# Fitting a nanobody to NusB

How can one binder satisfy a surface where oily side chains lie among amides and acids? This site on the transcription antitermination protein NusB, from Rickettsia massiliae, posed that problem across several helices and loops. All structures and changes in binding described here were computed, not measured.

Target sequence: MSSNKINKKSIARIAAVQAIYQNILQNNDDMDDIMQNVLSFYQNNNSITDLPENLKISLSISHFKMLVKSVFENINKLDEIIDNHLTNDKDPAHMPILLRALLRVSICELLFCPTTPAKVVINEYTDIANDMLNEHEIGFVNSVLDKIAKEHTRLI

Starting nanobody: QVQLVESGGGMVQPGGSLRLSCAASGFTFGLHFMSWVRRAPGKGPEWVSYILLGDSYAIYADSVKGRFTISRDNAKNTLYLQMNSLKPEDTALYYCARQDFFSGSPFHYWGQGTQVTVSS

Folding the sequences together gives this model.
Amino acid sequence: MSSNKINKKSIARIAAVQAIYQNILQNNDDMDDIMQNVLSFYQNNNSITDLPENLKISLSISHFKMLVKSVFENINKLDEIIDNHLTNDKDPAHMPILLRALLRVSICELLFCPTTPAKVVINEYTDIANDMLNEHEIGFVNSVLDKIAKEHTRLI
Amino acid sequence: QVQLVESGGGMVQPGGSLRLSCAASGFTFGLHFMSWVRRAPGKGPEWVSYILLGDSYAIYADSVKGRFTISRDNAKNTLYLQMNSLKPEDTALYYCARQDFFSGSPFHYWGQGTQVTVSS
Repeated sequence: MSSNKINKKSIARIAAVQAIYQNILQNNDDMDDIMQNVLSFYQNNNSITDLPENLKISLSISHFKMLVKSVFENINKLDEIIDNHLTNDKDPAHMPILLRALLRVSICELLFCPTTPAKVVINEYTDIANDMLNEHEIGFVNSVLDKIAKEHTRLI
Repeated sequence: QVQLVESGGGMVQPGGSLRLSCAASGFTFGLHFMSWVRRAPGKGPEWVSYILLGDSYAIYADSVKGRFTISRDNAKNTLYLQMNSLKPEDTALYYCARQDFFSGSPFHYWGQGTQVTVSS
């Protein structure tokens, strides 16, 4: 059954991946600009049609902002974790942008965001990966998140 | 360059079915939410449906809920609209649209549209 009401935090996770993708693609480190650009889509600031209230995409703005801010605060650590899962013959600079964006957000929520159970985080980002990525990339995401979950590292 | 090409329209009797397709190119399809918008003769655009990144996340206008199903195939960069139990008021030019989240001012990319005509 299709529904107009989807989990607000699930939408916030998708939006955070979109924001970090924009950060990498545009080499834009202005966090506030990136968040505003992504949020304008979700807040229905479009000029073409007025969307009825029941058709608006509902998003947890606080969860979105927390994820993006946490990624920016921890970028170097997140990239270190990601790059350490690559084999020695792989160049980190050649990782597809969308894969890196998704890994940054997912690992960040898993390690640094204490309000969401690890099982929920893994399930949510696996679903997002299945929609966004090819089979090889999905396998890599699953491998990374499984390894981190087995280490059970939470900083808070 | 973003391109959206709709197809699958045609003439059909009330109660009939049609399946619209939208071929997308020039962008990362799986990253973007997609929508169908229609324009009836002499009227402004009417929003029909949104789909997020996968088929399990679809939103419909009340006028089409239960009759239309939006779907996407991200491997083929294609958006679909299955239209069942068609009514004369569904007669319109149907466009697929992508909303741009990269700028500070939201902007939709639109195709040329595909005509759907429902009449006896």

Residues are numbered sequentially along each chain, not by an antibody scheme. CDR1, CDR2 and CDR3 are the nanobody's binding loops. Each mutant was made from, and compared with, the best design so far.

## 1. D55→N, S56→R and H108→F

The binder's D55 and S56 in CDR2 and H108 in CDR3 had no steady contacts. The mutant was predicted to improve binding and was kept. R56 formed salt bridges with target D127 and D131, F108 met target I48, and N55 stayed free. Pairing a positive side chain with an acidic helix plausibly helped, though no mutation was tested alone.

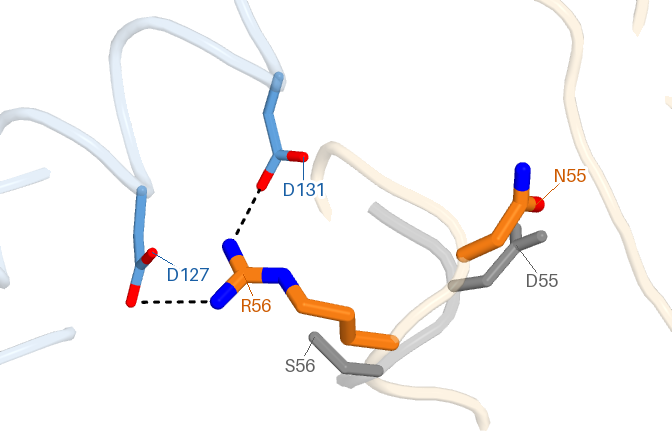
S56→R and D55→N near target D127 and D131, with old side chains gray, new ones orange and target residues blue. Each close-up shows one of several predicted models, with close polar atoms joined by dashes; the text counts only contacts that most of the models share.

## 2. G30→K and G104→L

G30 in CDR1 grazed target D131 and M132, and G104 in CDR3 grazed target N37, S40 and N44. Replacing both was predicted to strengthen binding, and the pair was carried forward. In a shifted pose, K30 lay against target M132 and hydrogen-bonded to the L133 backbone, while L104 nestled among target Q22, N37, V38 and F41. Both probably filled space that glycine left empty.

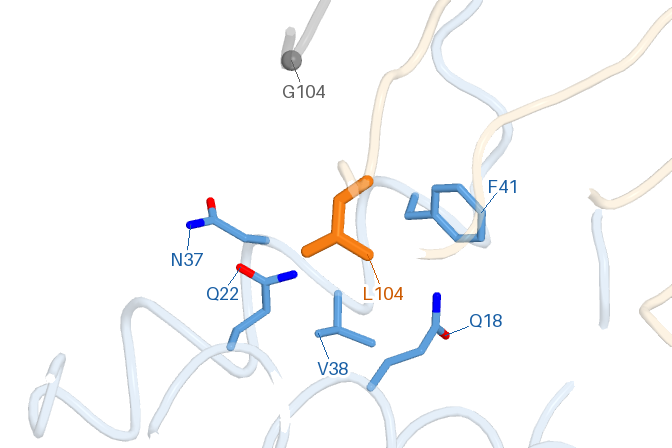
G104→L among target Q22, N37, V38 and F41, with the old binder overlaid on the new pose.

## 3. L104→S and P106→L

In CDR3, L104 touched target Q22, N37, V38 and F41, while P106 skimmed target N45 and N46. The changes were predicted to be very harmful. The binder moved and L106 reached target S40, F41 and N46, but S104 made little contact, suggesting that the new leucine could not replace the old.

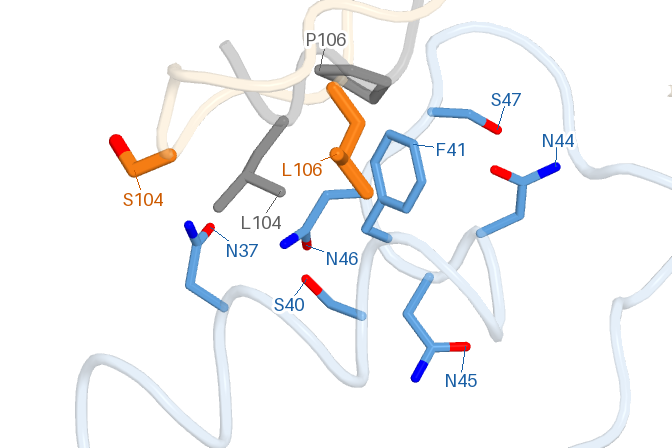
L104→S and P106→L near target N37, S40, F41 and N46.

## 4. Y57→Q, L104→V and P106→S

Y57 in CDR2, which rested on target S10, I11 and I14, changed along with the same CDR3 pair. Predicted binding weakened greatly. Q57 and S106 made only glancing contacts, and V104 retained just target N37. Valine is hydrophobic but may have been too short here.

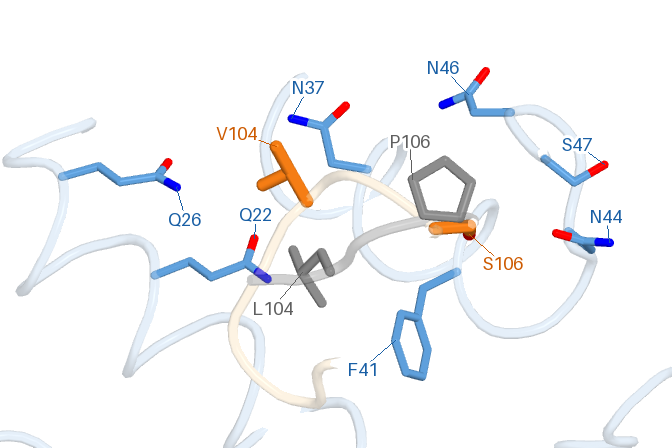
L104→V and P106→S near target Q22, N37, F41 and N46.

## 5. L104→Q and P106→S

This mutant altered the leucine against target V38 and F41 and the proline near target N46. It was predicted to impair binding severely. The pose shifted, with S106 against target N46 and Q104 scarcely engaged. Glutamine has length, but its amide probably suited this partly oily patch poorly.

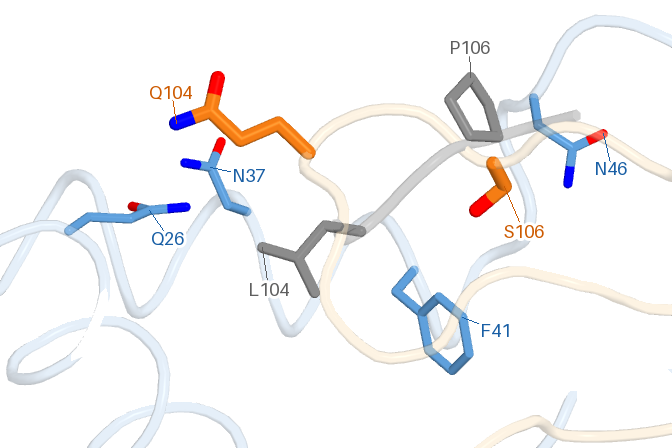
L104→Q and P106→S near target Q26, N37 and N46, with the old binder overlaid.

## 6. L52→V and D100→V

L52 in CDR2 spanned target I11 and I57, and D100 in CDR3 brushed target F41. The two valines were predicted to weaken binding sharply. In the altered pose, V52 reached only target I11, V100 had no steady partner, and binder R56 lost salt bridges. Shortening residue 52 may have loosened the fit.

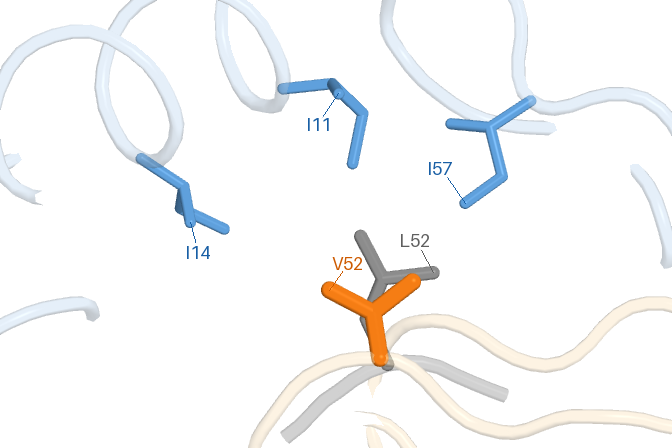
L52→V beside target I11, I14 and I57.

## 7. G54→H and D100→W

G54 in CDR2 lightly touched target D131, as D100 did target F41. Enlarging both was predicted to be very harmful. The complex could not be modelled reliably, so contacts offered no explanation.

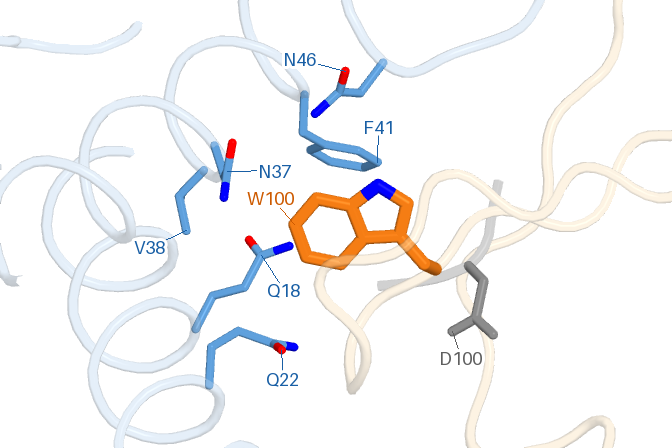
D100→W with target Q18, Q22, V38 and F41.

## 8. A58→H and L104→D

A58 in CDR2 skimmed target N4 and I6, while L104 occupied the patch around target V38. The mutant was predicted to impair binding greatly. The binder shifted, with H58 hydrogen-bonding to target S2 and D104 to target Q26. These bonds apparently could not repay the loss of leucine's packing.

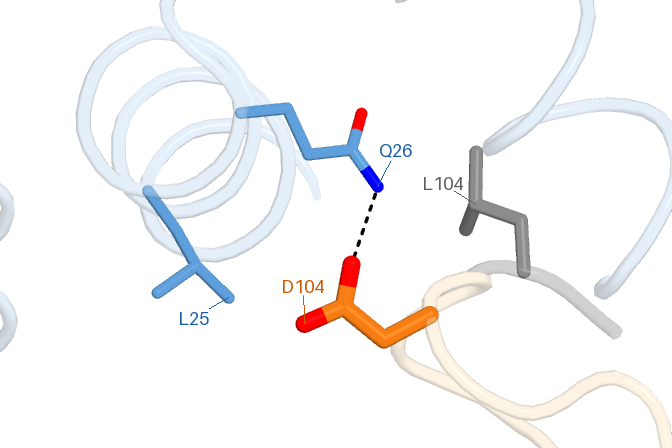
L104→D near target L25 and Q26, with the old binder overlaid.

## 9. I59→Y, Q99→I and F101→L

I59 in CDR2 contacted target I6, L55 and I57. In CDR3, Q99 met target F41, and F101 met target I14, Q18 and M132. Predicted binding became far weaker. In a changed pose, Y59 kept only target I6, I99 stayed on F41, and L101 lay against target Q18, F41 and Y42. Lost hydrophobic contact along CDR2 may have contributed.

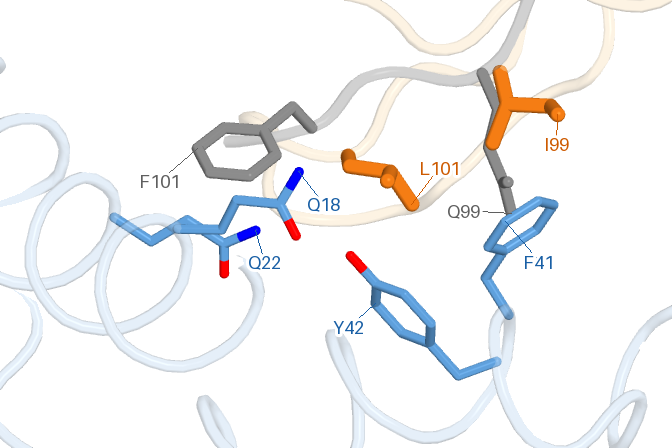
F101→L and Q99→I near target Q18, F41 and Y42, with the old binder overlaid.

## 10. L52→M, R56→Y and F108→T

L52 touched target I11 and I57, R56 paired with target E124 and D127, and F108 by now had no steady partner. The combination was predicted to be highly harmful. Although Y56 lay against target D127 and D131 and T108 reached target T49, the pose shifted and M52 made little contact. Losing both charge pairing and leucine's fit was a likely cause.

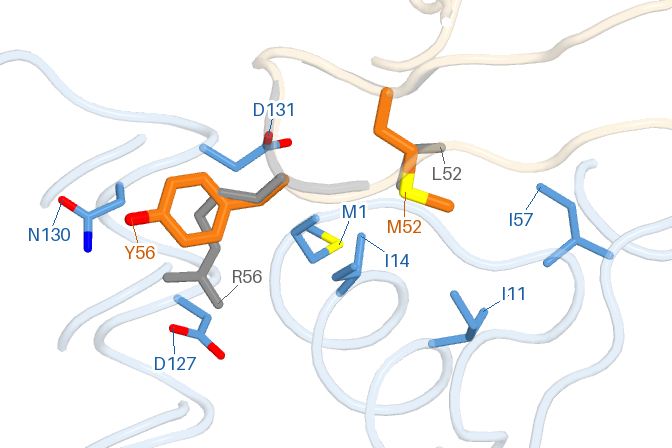
R56→Y and L52→M near target I11, I57, D127 and D131, with the old binder overlaid.

## 11. T28→N, Y57→F and F107→D

T28 in CDR1 had no steady contact, Y57 lay on target S10, I11 and I14, and F107 in CDR3 grazed target S47. The mutations were predicted to be slightly helpful, and all were kept. F57 added target N7, while binder R56 moved its salt bridging to target D131. N28 and D107 gained nothing, and the contacts did not clearly explain the small benefit.

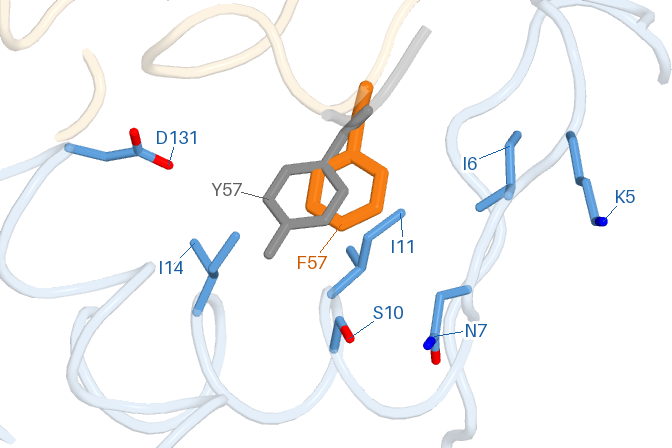
Y57→F beside target N7, S10, I11 and I14.

## 12. F102→V and S105→F

In CDR3, F102 leaned on target Y21 and L98, and S105 brushed target F41. The pair was predicted to be harmless but offered no clear gain, so it was not kept. V102 lost target L98 yet preserved Y21 and a backbone hydrogen bond to target Q22, which perhaps sufficed. F105 found no steady partner.

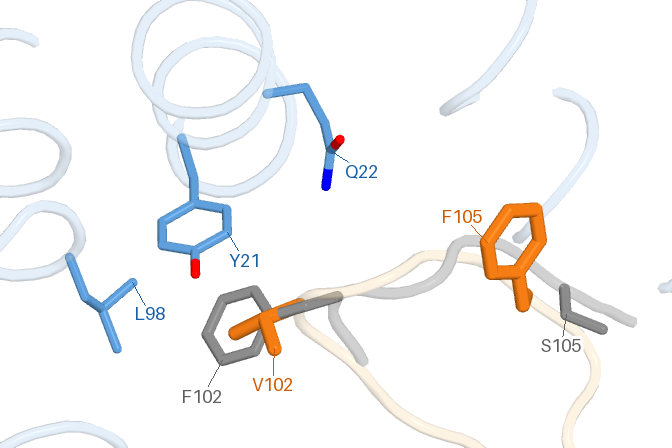
F102→V and S105→F with target Y21, Q22 and L98.

## 13. Y50→Q and F101→H

Y50 in CDR2 rested on target I57, and F101 on target I14, Q18 and M132. This mutant was predicted to weaken binding. The binder shifted, Q50 made only faint contacts, and H101 touched target Q18 and F41. The more polar replacements probably suited the two target isoleucines less well.

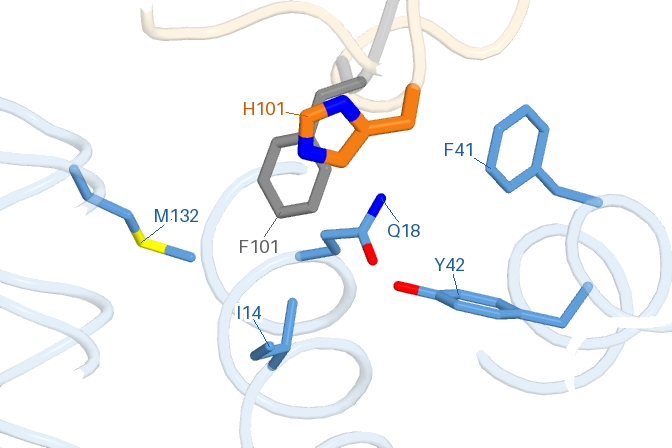
F101→H among target I14, Q18, F41 and M132.

## 14. R56→Y and F101→N

R56 formed a salt bridge with target D131, while F101 still reached target I14, Q18 and M132. Replacing them was predicted to impair binding severely. In a new pose, Y56 hydrogen-bonded to target D127 and D131, and N101 kept only its backbone bond to target Q18. Lost charge, lost packing or both could have been responsible.

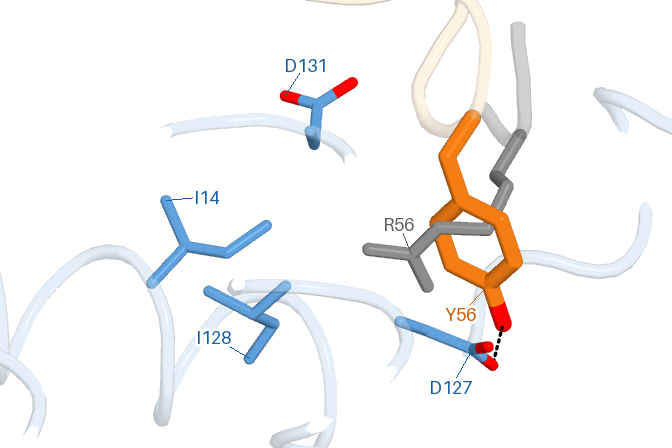
R56→Y beside target D127, I128 and D131.

## 15. K30→G, R56→S and F102→G

K30 contacted target D131, M132 and L133, R56 engaged target D127 and D131, and F102 touched target Y21 and L98. Trimming all three was predicted to be very harmful. The pose changed and G30 lost contact, although S56 hydrogen-bonded to target D131 and G102 to target Q22. Those bonds apparently could not replace three large side chains.

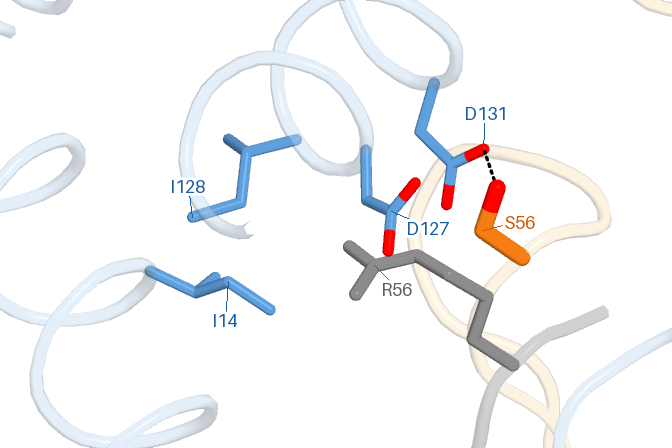
R56→S beside target D127, I128 and D131.

## 16. D100→E and F101→V

D100 grazed target F41, and the F101 ring lay among target I14, Q18 and M132. The mutant was predicted to improve binding and became the best design so far. E100 remained peripheral, and V101 kept its packing and backbone bond with target Q18. Binder F102 gained target V17, Q18 and M132, suggesting that a smaller neighbor let its ring settle in.

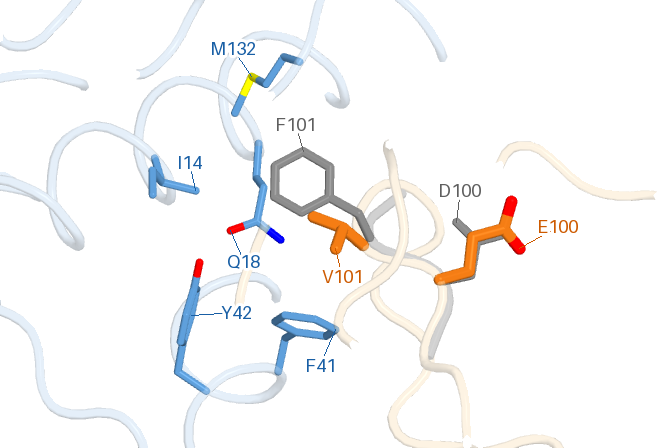
F101→V and D100→E near target I14, Q18, F41 and M132.

## 17. V101→F and D107→F

V101 sat against target Q18, and D107 skimmed target S47. Restoring both phenylalanines was predicted to weaken binding. F101 regained target I14 and M132, and F107 reached target I48, but binder K30, Y50 and I59 each lost a contact. The added bulk may have disturbed the fit elsewhere.

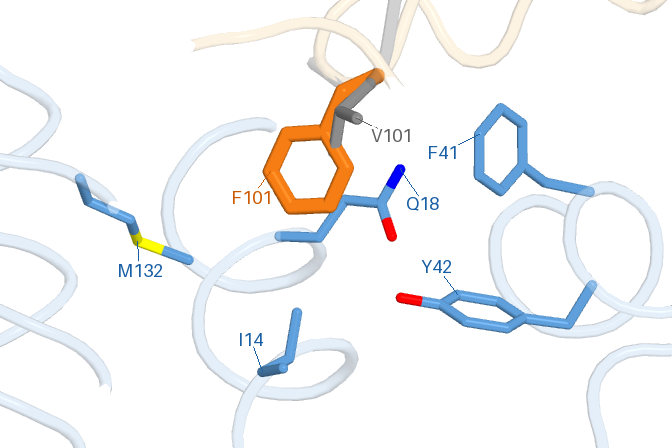
V101→F among target I14, Q18 and M132.

## What the predictions favor

Mutant 16 was the best overall, with far better predicted binding than the start. It carried T28→N, G30→K, D55→N, S56→R, Y57→F, D100→E, F101→V, G104→L, F107→D and H108→F.

Final sequence: QVQLVESGGGMVQPGGSLRLSCAASGFNFKLHFMSWVRRAPGKGPEWVSYILLGNRFAIYADSVKGRFTISRDNAKNTLYLQMNSLKPEDTALYYCARQEVFSLSPDFYWGQGTQVTVSS

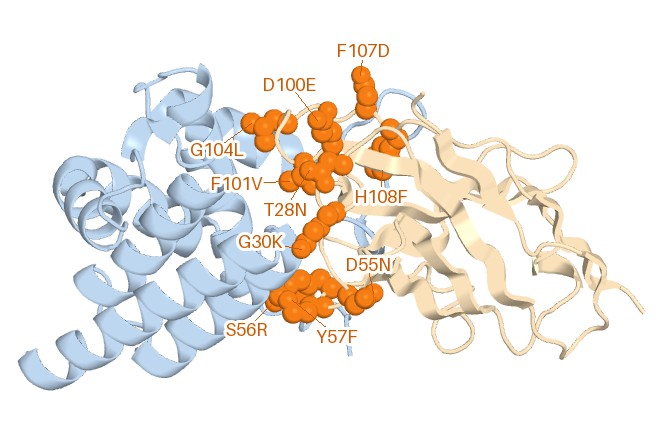
The final complex, with the target pale blue, the binder pale orange and mutated side chains as orange spheres.

Because mutations came in groups, preferences at single positions are inferences. In CDR3, the predictions favor leucine at 104 against target V38 and F41, and a compact valine at 101 beside a phenylalanine at 102 that reaches target Y21, L98 and M132. They also favor arginine at binder position 56 for target D127 and D131, and lysine at 30 for the nearby target backbone. Nonpolar or aromatic side chains at binder positions 33, 47, 50, 52, 57 and 59 cover the target's oily surface, including I6, I11, F41, L55 and I57.

The predictions discourage shorter or polar residues at 104, polar ones at 101, replacing L52 and removing the charge at 56. New hydrogen bonds are unlikely to compensate when established packing is lost.